Side-chain swaps in an antibody Fv modelled against XisI

The target was the XisI protein from Oscillatoriales.

Target sequence: MERINYSQLIQKIITEHSVNDGKNNTEIQLIFDTKRHHYQVLNIGWKEQKRIYGVIIHVDLRDNKIWIQRDGTEIGIANQLITAGVPKKRYCLRISCPL

Starting Fv, with each chain numbered sequentially: VH: EVQLVESGGGLVQPGGSLRLSCAASGFTSGESWTHWVRQAPGKGLEWVARIDLENGDDNYADSVKGRFTISADTSKNTAYLQMNSLRAEDTAVYYCARIDPSDTATRKQYWGQGTLVTVSS VL: DIQMTQSPSSLSASVGDRVTITCRASQDIKSFLAWYQQKPGKAPKLLIYSAKLLLSGVPSRFSGSGSGTDFTLTISSLQPEDFATYYCQQLGRTPKTFGQGTKVEIK

All structures and effects on binding described here were inferred by computation, not observed in experiments.

The first variant combined heavy-chain D57->N with light-chain L91->Y and was a far poorer predicted binder than the starting design. Heavy-chain D57 had formed a salt bridge with target K47, and light-chain L91 had rested against target E74 and I75. The variant could not be placed reliably on the target, so lost charge and added bulk were only possible explanations.

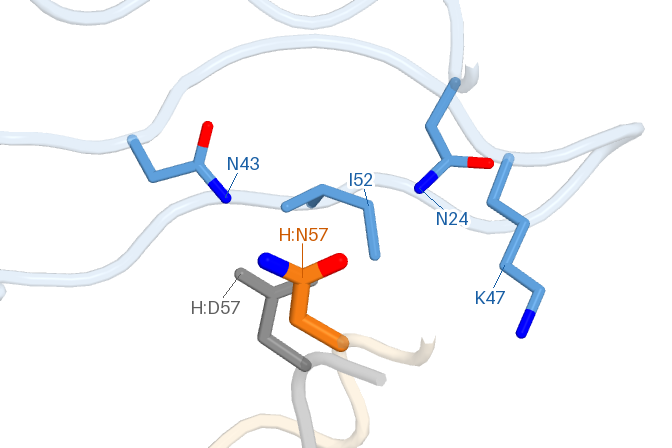
Heavy-chain D57->N near target K47 and I52, with the old side chain in gray, the new one in orange and target residues in blue. Each close-up shows one of several predicted models, with close polar atoms joined by dashes; the description keeps to bonds found in a majority of the models.

Heavy-chain E54->A with I99->V was predicted to bind about as tightly as the starting design, which remained the incumbent. The alanine gave up a salt bridge to target R70, and the shorter valine no longer held contact with target E74. Both contacts appeared dispensable, although new packing of heavy-chain D57 on target I52 may have compensated.

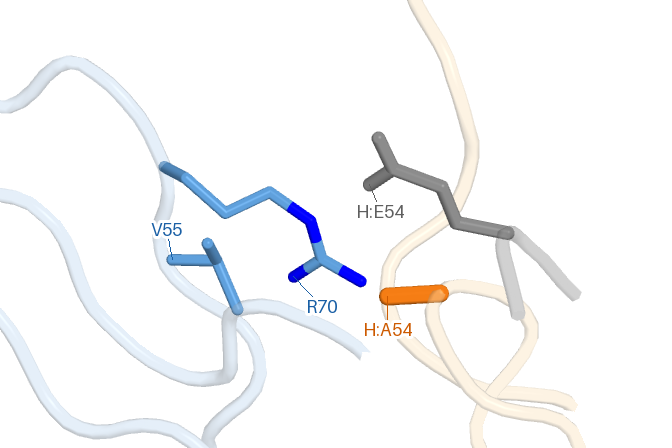
Heavy-chain E54->A with target V55 and R70.

Heavy-chain E31->R with T104->D was predicted to boost binding, and this variant became the incumbent. In CDR-H3, D104 exchanged the threonine's packing on target L93 for a salt bridge to target K88, while heavy-chain A105 and T106 settled against target L93 and N79, respectively. Heavy-chain R31 packed on target G72, but forfeited a salt bridge to target R94 and brought like charge near target R70. The new CDR-H3 contacts plausibly outweighed these costs, though neither swap was tested alone.

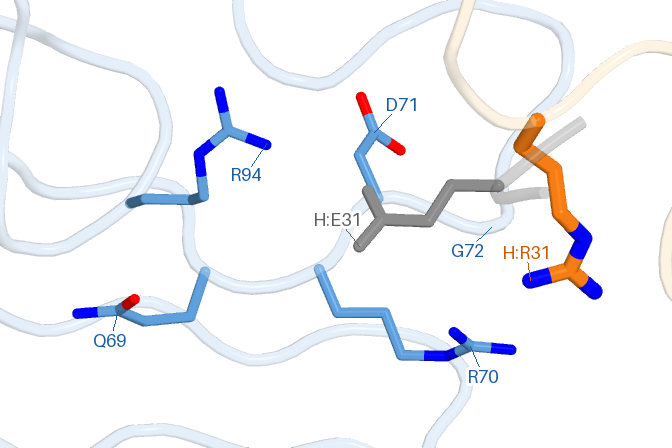
Heavy-chain E31->R with target R70, G72 and R94.

A variant carrying heavy-chain D104->Y and light-chain K52->R was predicted to bind much more weakly than the incumbent. The tyrosine lay against target D71 and L93 but could not replace the salt bridge to target K88, and heavy-chain A105 and T106 lost their packing. Light-chain residue 52 only grazed target T83 before and after.

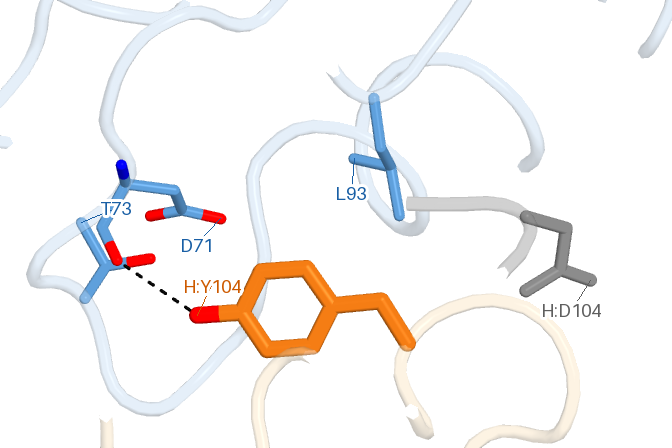
Heavy-chain D104->Y with target D71, T73 and L93, the old binder overlaid on the new pose.

Light-chain Y49->H with T94->G gave a poorer predicted binder. At framework position 49, histidine exchanged a hydrogen bond to the backbone of target E74 for bonds to target N79 and the I75 backbone. Light-chain residue 94 remained marginal near target D21. Farther away, heavy-chain D104 lost its salt bridge to target K88, suggesting that the local gains came with a less favorable overall fit.

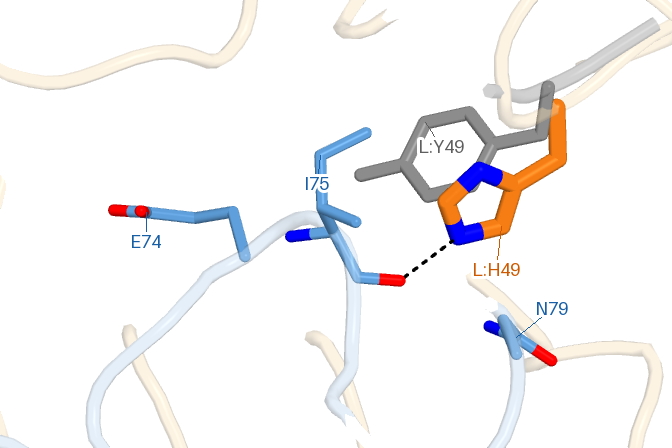
Light-chain Y49->H with target E74, I75 and N79.

On its own, heavy-chain D104->Y was predicted to diminish binding. The salt bridge to target K88 again disappeared, as did the packing of heavy-chain A105 and T106, and the ring merely brushed target A78 and L93. A small acid thus seemed to suit this site better than an aromatic. The contacts did not explain why the earlier pairing with light-chain K52->R had fared worse still.

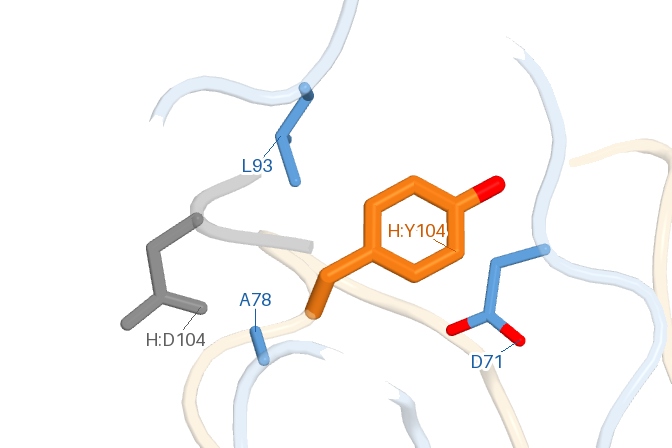
Heavy-chain D104->Y with target D71, A78 and L93, the old binder overlaid on the new pose.

With heavy-chain D57->E and R107->S, the Fv was predicted to bind more weakly. Heavy-chain R107 had formed a salt bridge with target D71, hydrogen-bonded to the backbone of target D71 and T73, and packed on target E74 and G76. Serine was too short to do any of this. Heavy-chain E57 bonded to target N43 instead of pairing with K47, and the pose shifted, so either swap could have contributed.

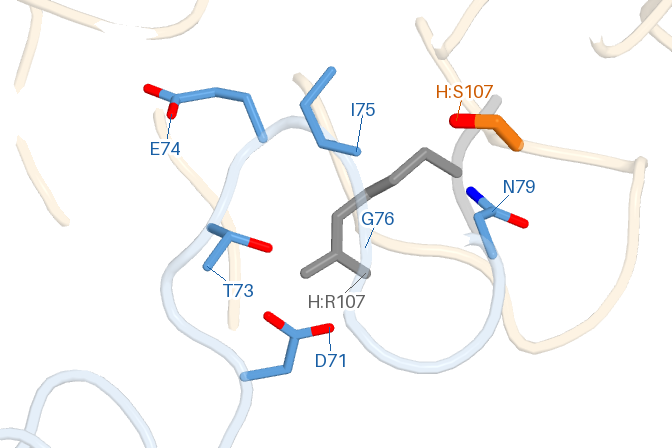
Heavy-chain R107->S with target residues D71, T73 to G76 and N79.

The variant with heavy-chain W33->F and R107->Y was a poorer predicted binder. Phenylalanine preserved the tryptophan's packing on target G72, T73 and E74. Tyrosine reached target I75 and the E74 backbone but lost the arginine's bonds to target D71 and T73. This suggested that bulk could not substitute for a charged group donating several hydrogen bonds.

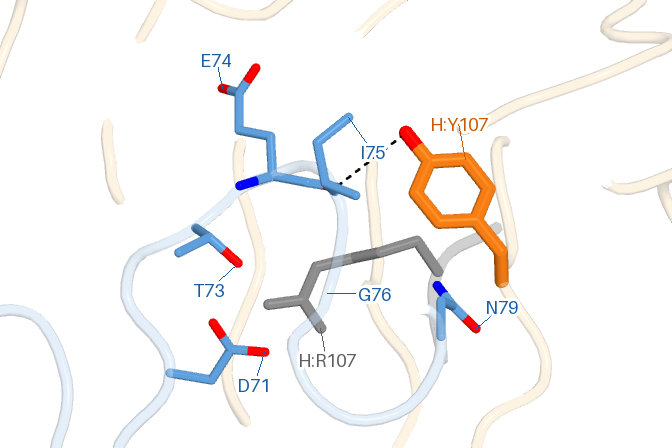
Heavy-chain R107->Y with target D71, T73, E74 and I75.

Heavy-chain H35->Y together with light-chain K30->D was predicted to diminish binding sharply. The tyrosine kept the histidine's hydrogen bond to target E74, but heavy-chain I99 lost its packing on that residue. Light-chain D30 placed an acid beside target E16, where lysine had packed. Crowding and charge repulsion were both plausible causes.

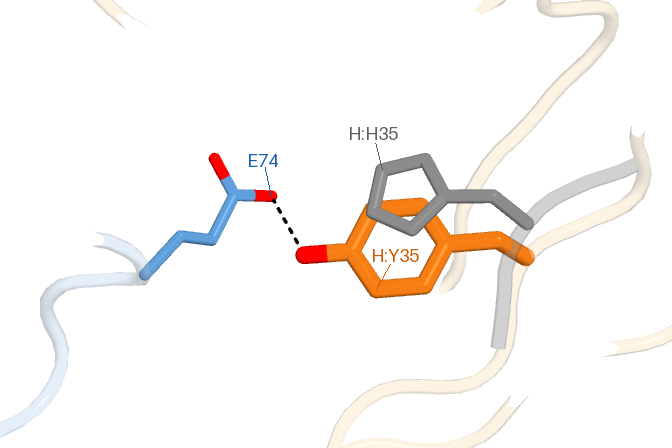
Heavy-chain H35->Y with target E74.

The single swap heavy-chain A105->G produced a better predicted binder, which took over as the incumbent. Alanine had packed on target L93, whereas glycine only skimmed it and target D71, G76 and A78. Light-chain R93 gained packing on target V19. The local contacts did not explain the improvement, but glycine's small size and backbone freedom may have eased the fit of CDR-H3.

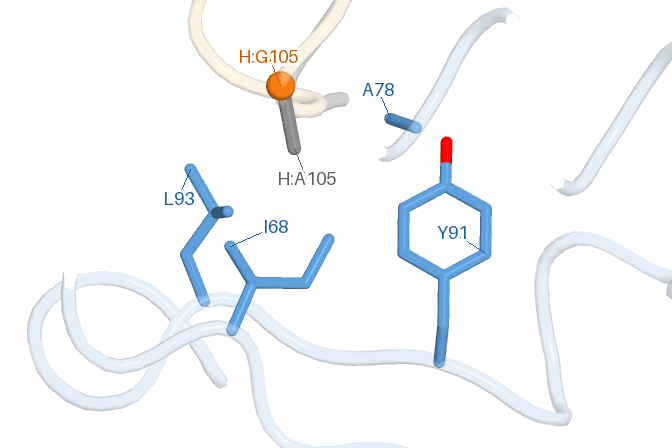
Heavy-chain A105->G with target I68, A78, Y91 and L93.

Light-chain K30->F with S31->G was predicted to bind more tightly and was carried forward as the incumbent. The phenylalanine retained contact with target E16 and extended it to V19, a hydrophobic partner suited to an aromatic ring. Light-chain residue 31 made no consistent target contact in either form. The added packing was a likely benefit, but an effect of glycine on CDR-L1 could not be excluded.

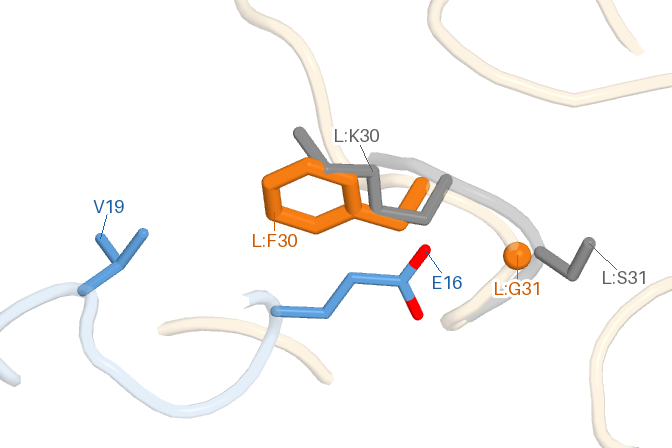
Light-chain K30->F and S31->G with target E16 and V19.

Combining heavy-chain T106->P with light-chain L91->F gave a much poorer predicted binder. Proline, which restricts the backbone, lost most of the threonine's contact with target N79. The phenylalanine failed to keep the leucine's packing on target I75, and light-chain T94 lost a hydrogen bond to target D21. Both variants with an aromatic at light-chain 91 had fared badly, hinting at limited room, although each included another swap.

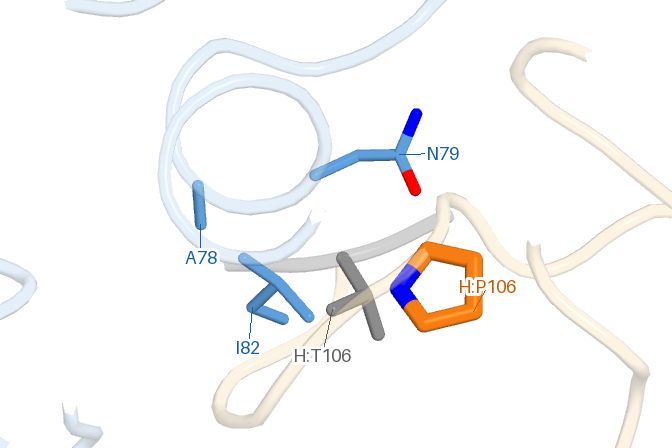
Heavy-chain T106->P with target A78, N79 and I82.

Heavy-chain D57->M with G105->R was predicted to diminish binding. Methionine packed on target K47 and I52 in place of the salt bridge to K47. Arginine reached target A78 and K88, setting one positive charge beside another, and heavy-chain D104 lost its salt bridge to that lysine. New salt bridges to target K23 apparently did not make up the difference.

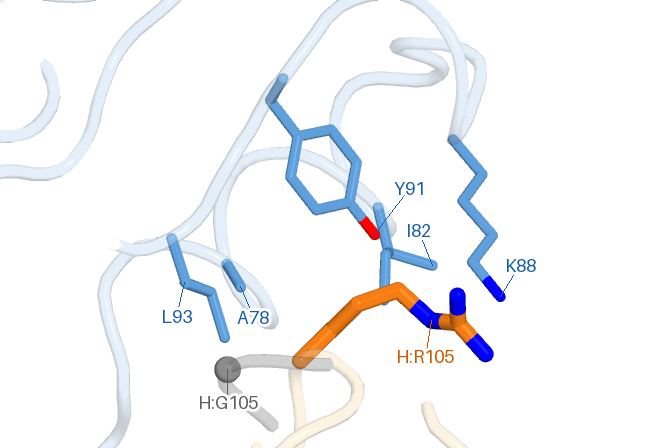
Heavy-chain G105->R with target A78, I82 and K88.

Heavy-chain R31->K with D58->Y left predicted binding essentially unchanged, and the incumbent was retained. Lysine behaved like arginine, packing on target G72 near the like charge of R70. Tyrosine kept the backbone hydrogen bond to target K47 and replaced the salt bridge with packing on K47 and a hydrogen bond to target E48, apparently an even trade.

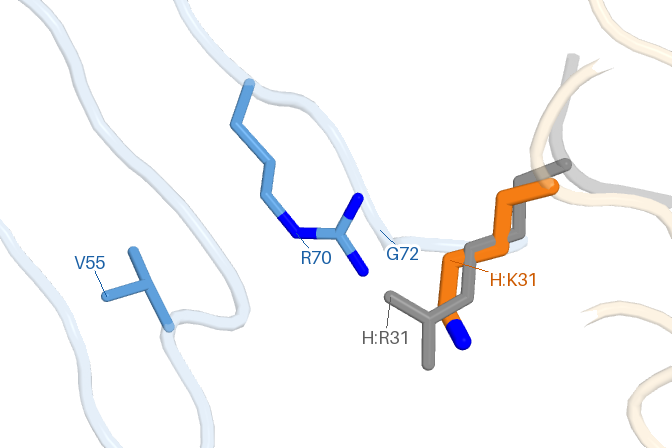
Heavy-chain R31->K with target V55, R70 and G72.

The variant bearing heavy-chain D58->T and G105->P was predicted to bind more weakly. Threonine kept only the backbone bond to target K47. Proline gained contacts with target N79 and I82, but heavy-chain T106 lost its packing on N79 and heavy-chain R107 lost part of its hold on target D71 and G76. A rigid residue may therefore have displaced its neighbors in the loop.

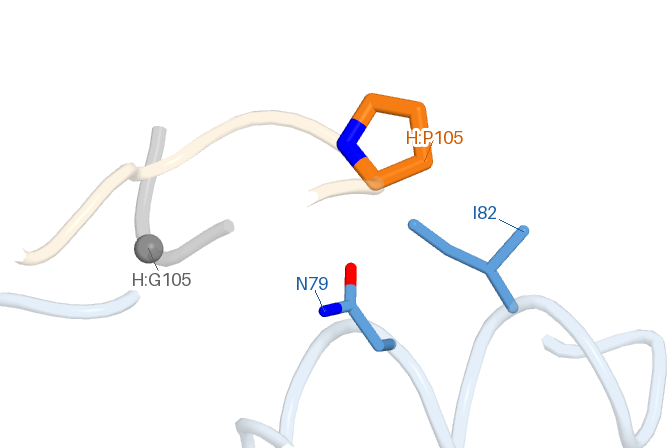
Heavy-chain G105->P with target N79 and I82, the old binder overlaid on the new pose.

Light-chain F32->V alone yielded a far poorer predicted binder. The phenylalanine had spanned target E16, H17, I75 and Q80, whereas valine reached only I75. Light-chain L91, R93 and T94 also lost contacts, implying that the ring both covered this patch and helped seat CDR-L3.

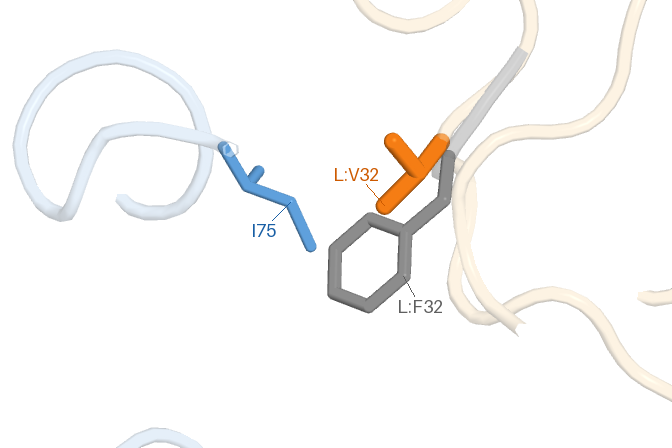
Light-chain F32->V with target I75, the old binder overlaid on the new pose.

The best design carried heavy-chain E31->R, T104->D and A105->G with light-chain K30->F and S31->G. It was a far better predicted binder than the starting Fv, and its interface was modelled with confidence.

Final sequence: VH: EVQLVESGGGLVQPGGSLRLSCAASGFTSGRSWTHWVRQAPGKGLEWVARIDLENGDDNYADSVKGRFTISADTSKNTAYLQMNSLRAEDTAVYYCARIDPSDDGTRKQYWGQGTLVTVSS VL: DIQMTQSPSSLSASVGDRVTITCRASQDIFGFLAWYQQKPGKAPKLLIYSAKLLLSGVPSRFSGSGSGTDFTLTISSLQPEDFATYYCQQLGRTPKTFGQGTKVEIK

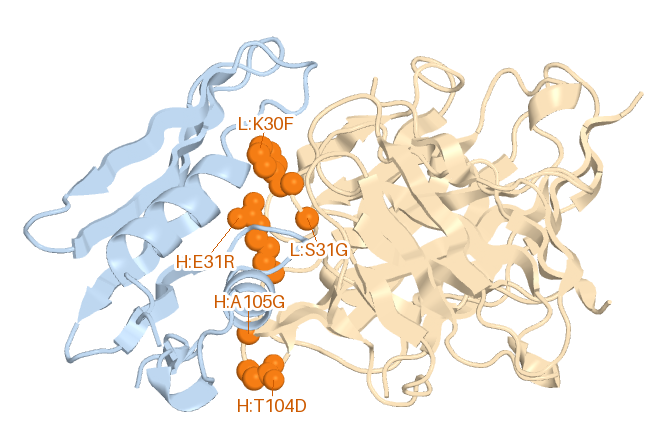
The final complex, with the target in pale blue, the binder in pale orange and side chains that differ from the start as orange spheres.

Overall, the predictions favored polar partners for the target's D71 to G76 segment and aromatic packing beside it. Heavy-chain R107 engaged target D71 and the nearby backbone, while target E74 paired with heavy-chain R50 and light-chain K96, both untested, and hydrogen-bonded to heavy-chain H35. A large ring at light-chain 32, an acid at heavy-chain 104 facing target K88, and glycine at heavy-chain 105 had the clearest support, from single swaps. Paired swaps also pointed to phenylalanine at light-chain 30 for target V19, leucine at light-chain 91 for target I75, and aspartate at heavy-chain 57 for target K47. Heavy-chain 54, 58 and 99 seemed more tolerant. The predictions argued against shrinking light-chain F32 or placing tyrosine at heavy-chain 104 and, less conclusively, against replacing heavy-chain R107, proline at heavy-chain 105 or 106, aromatics at light-chain 91, and like charges beside target E16 or K88.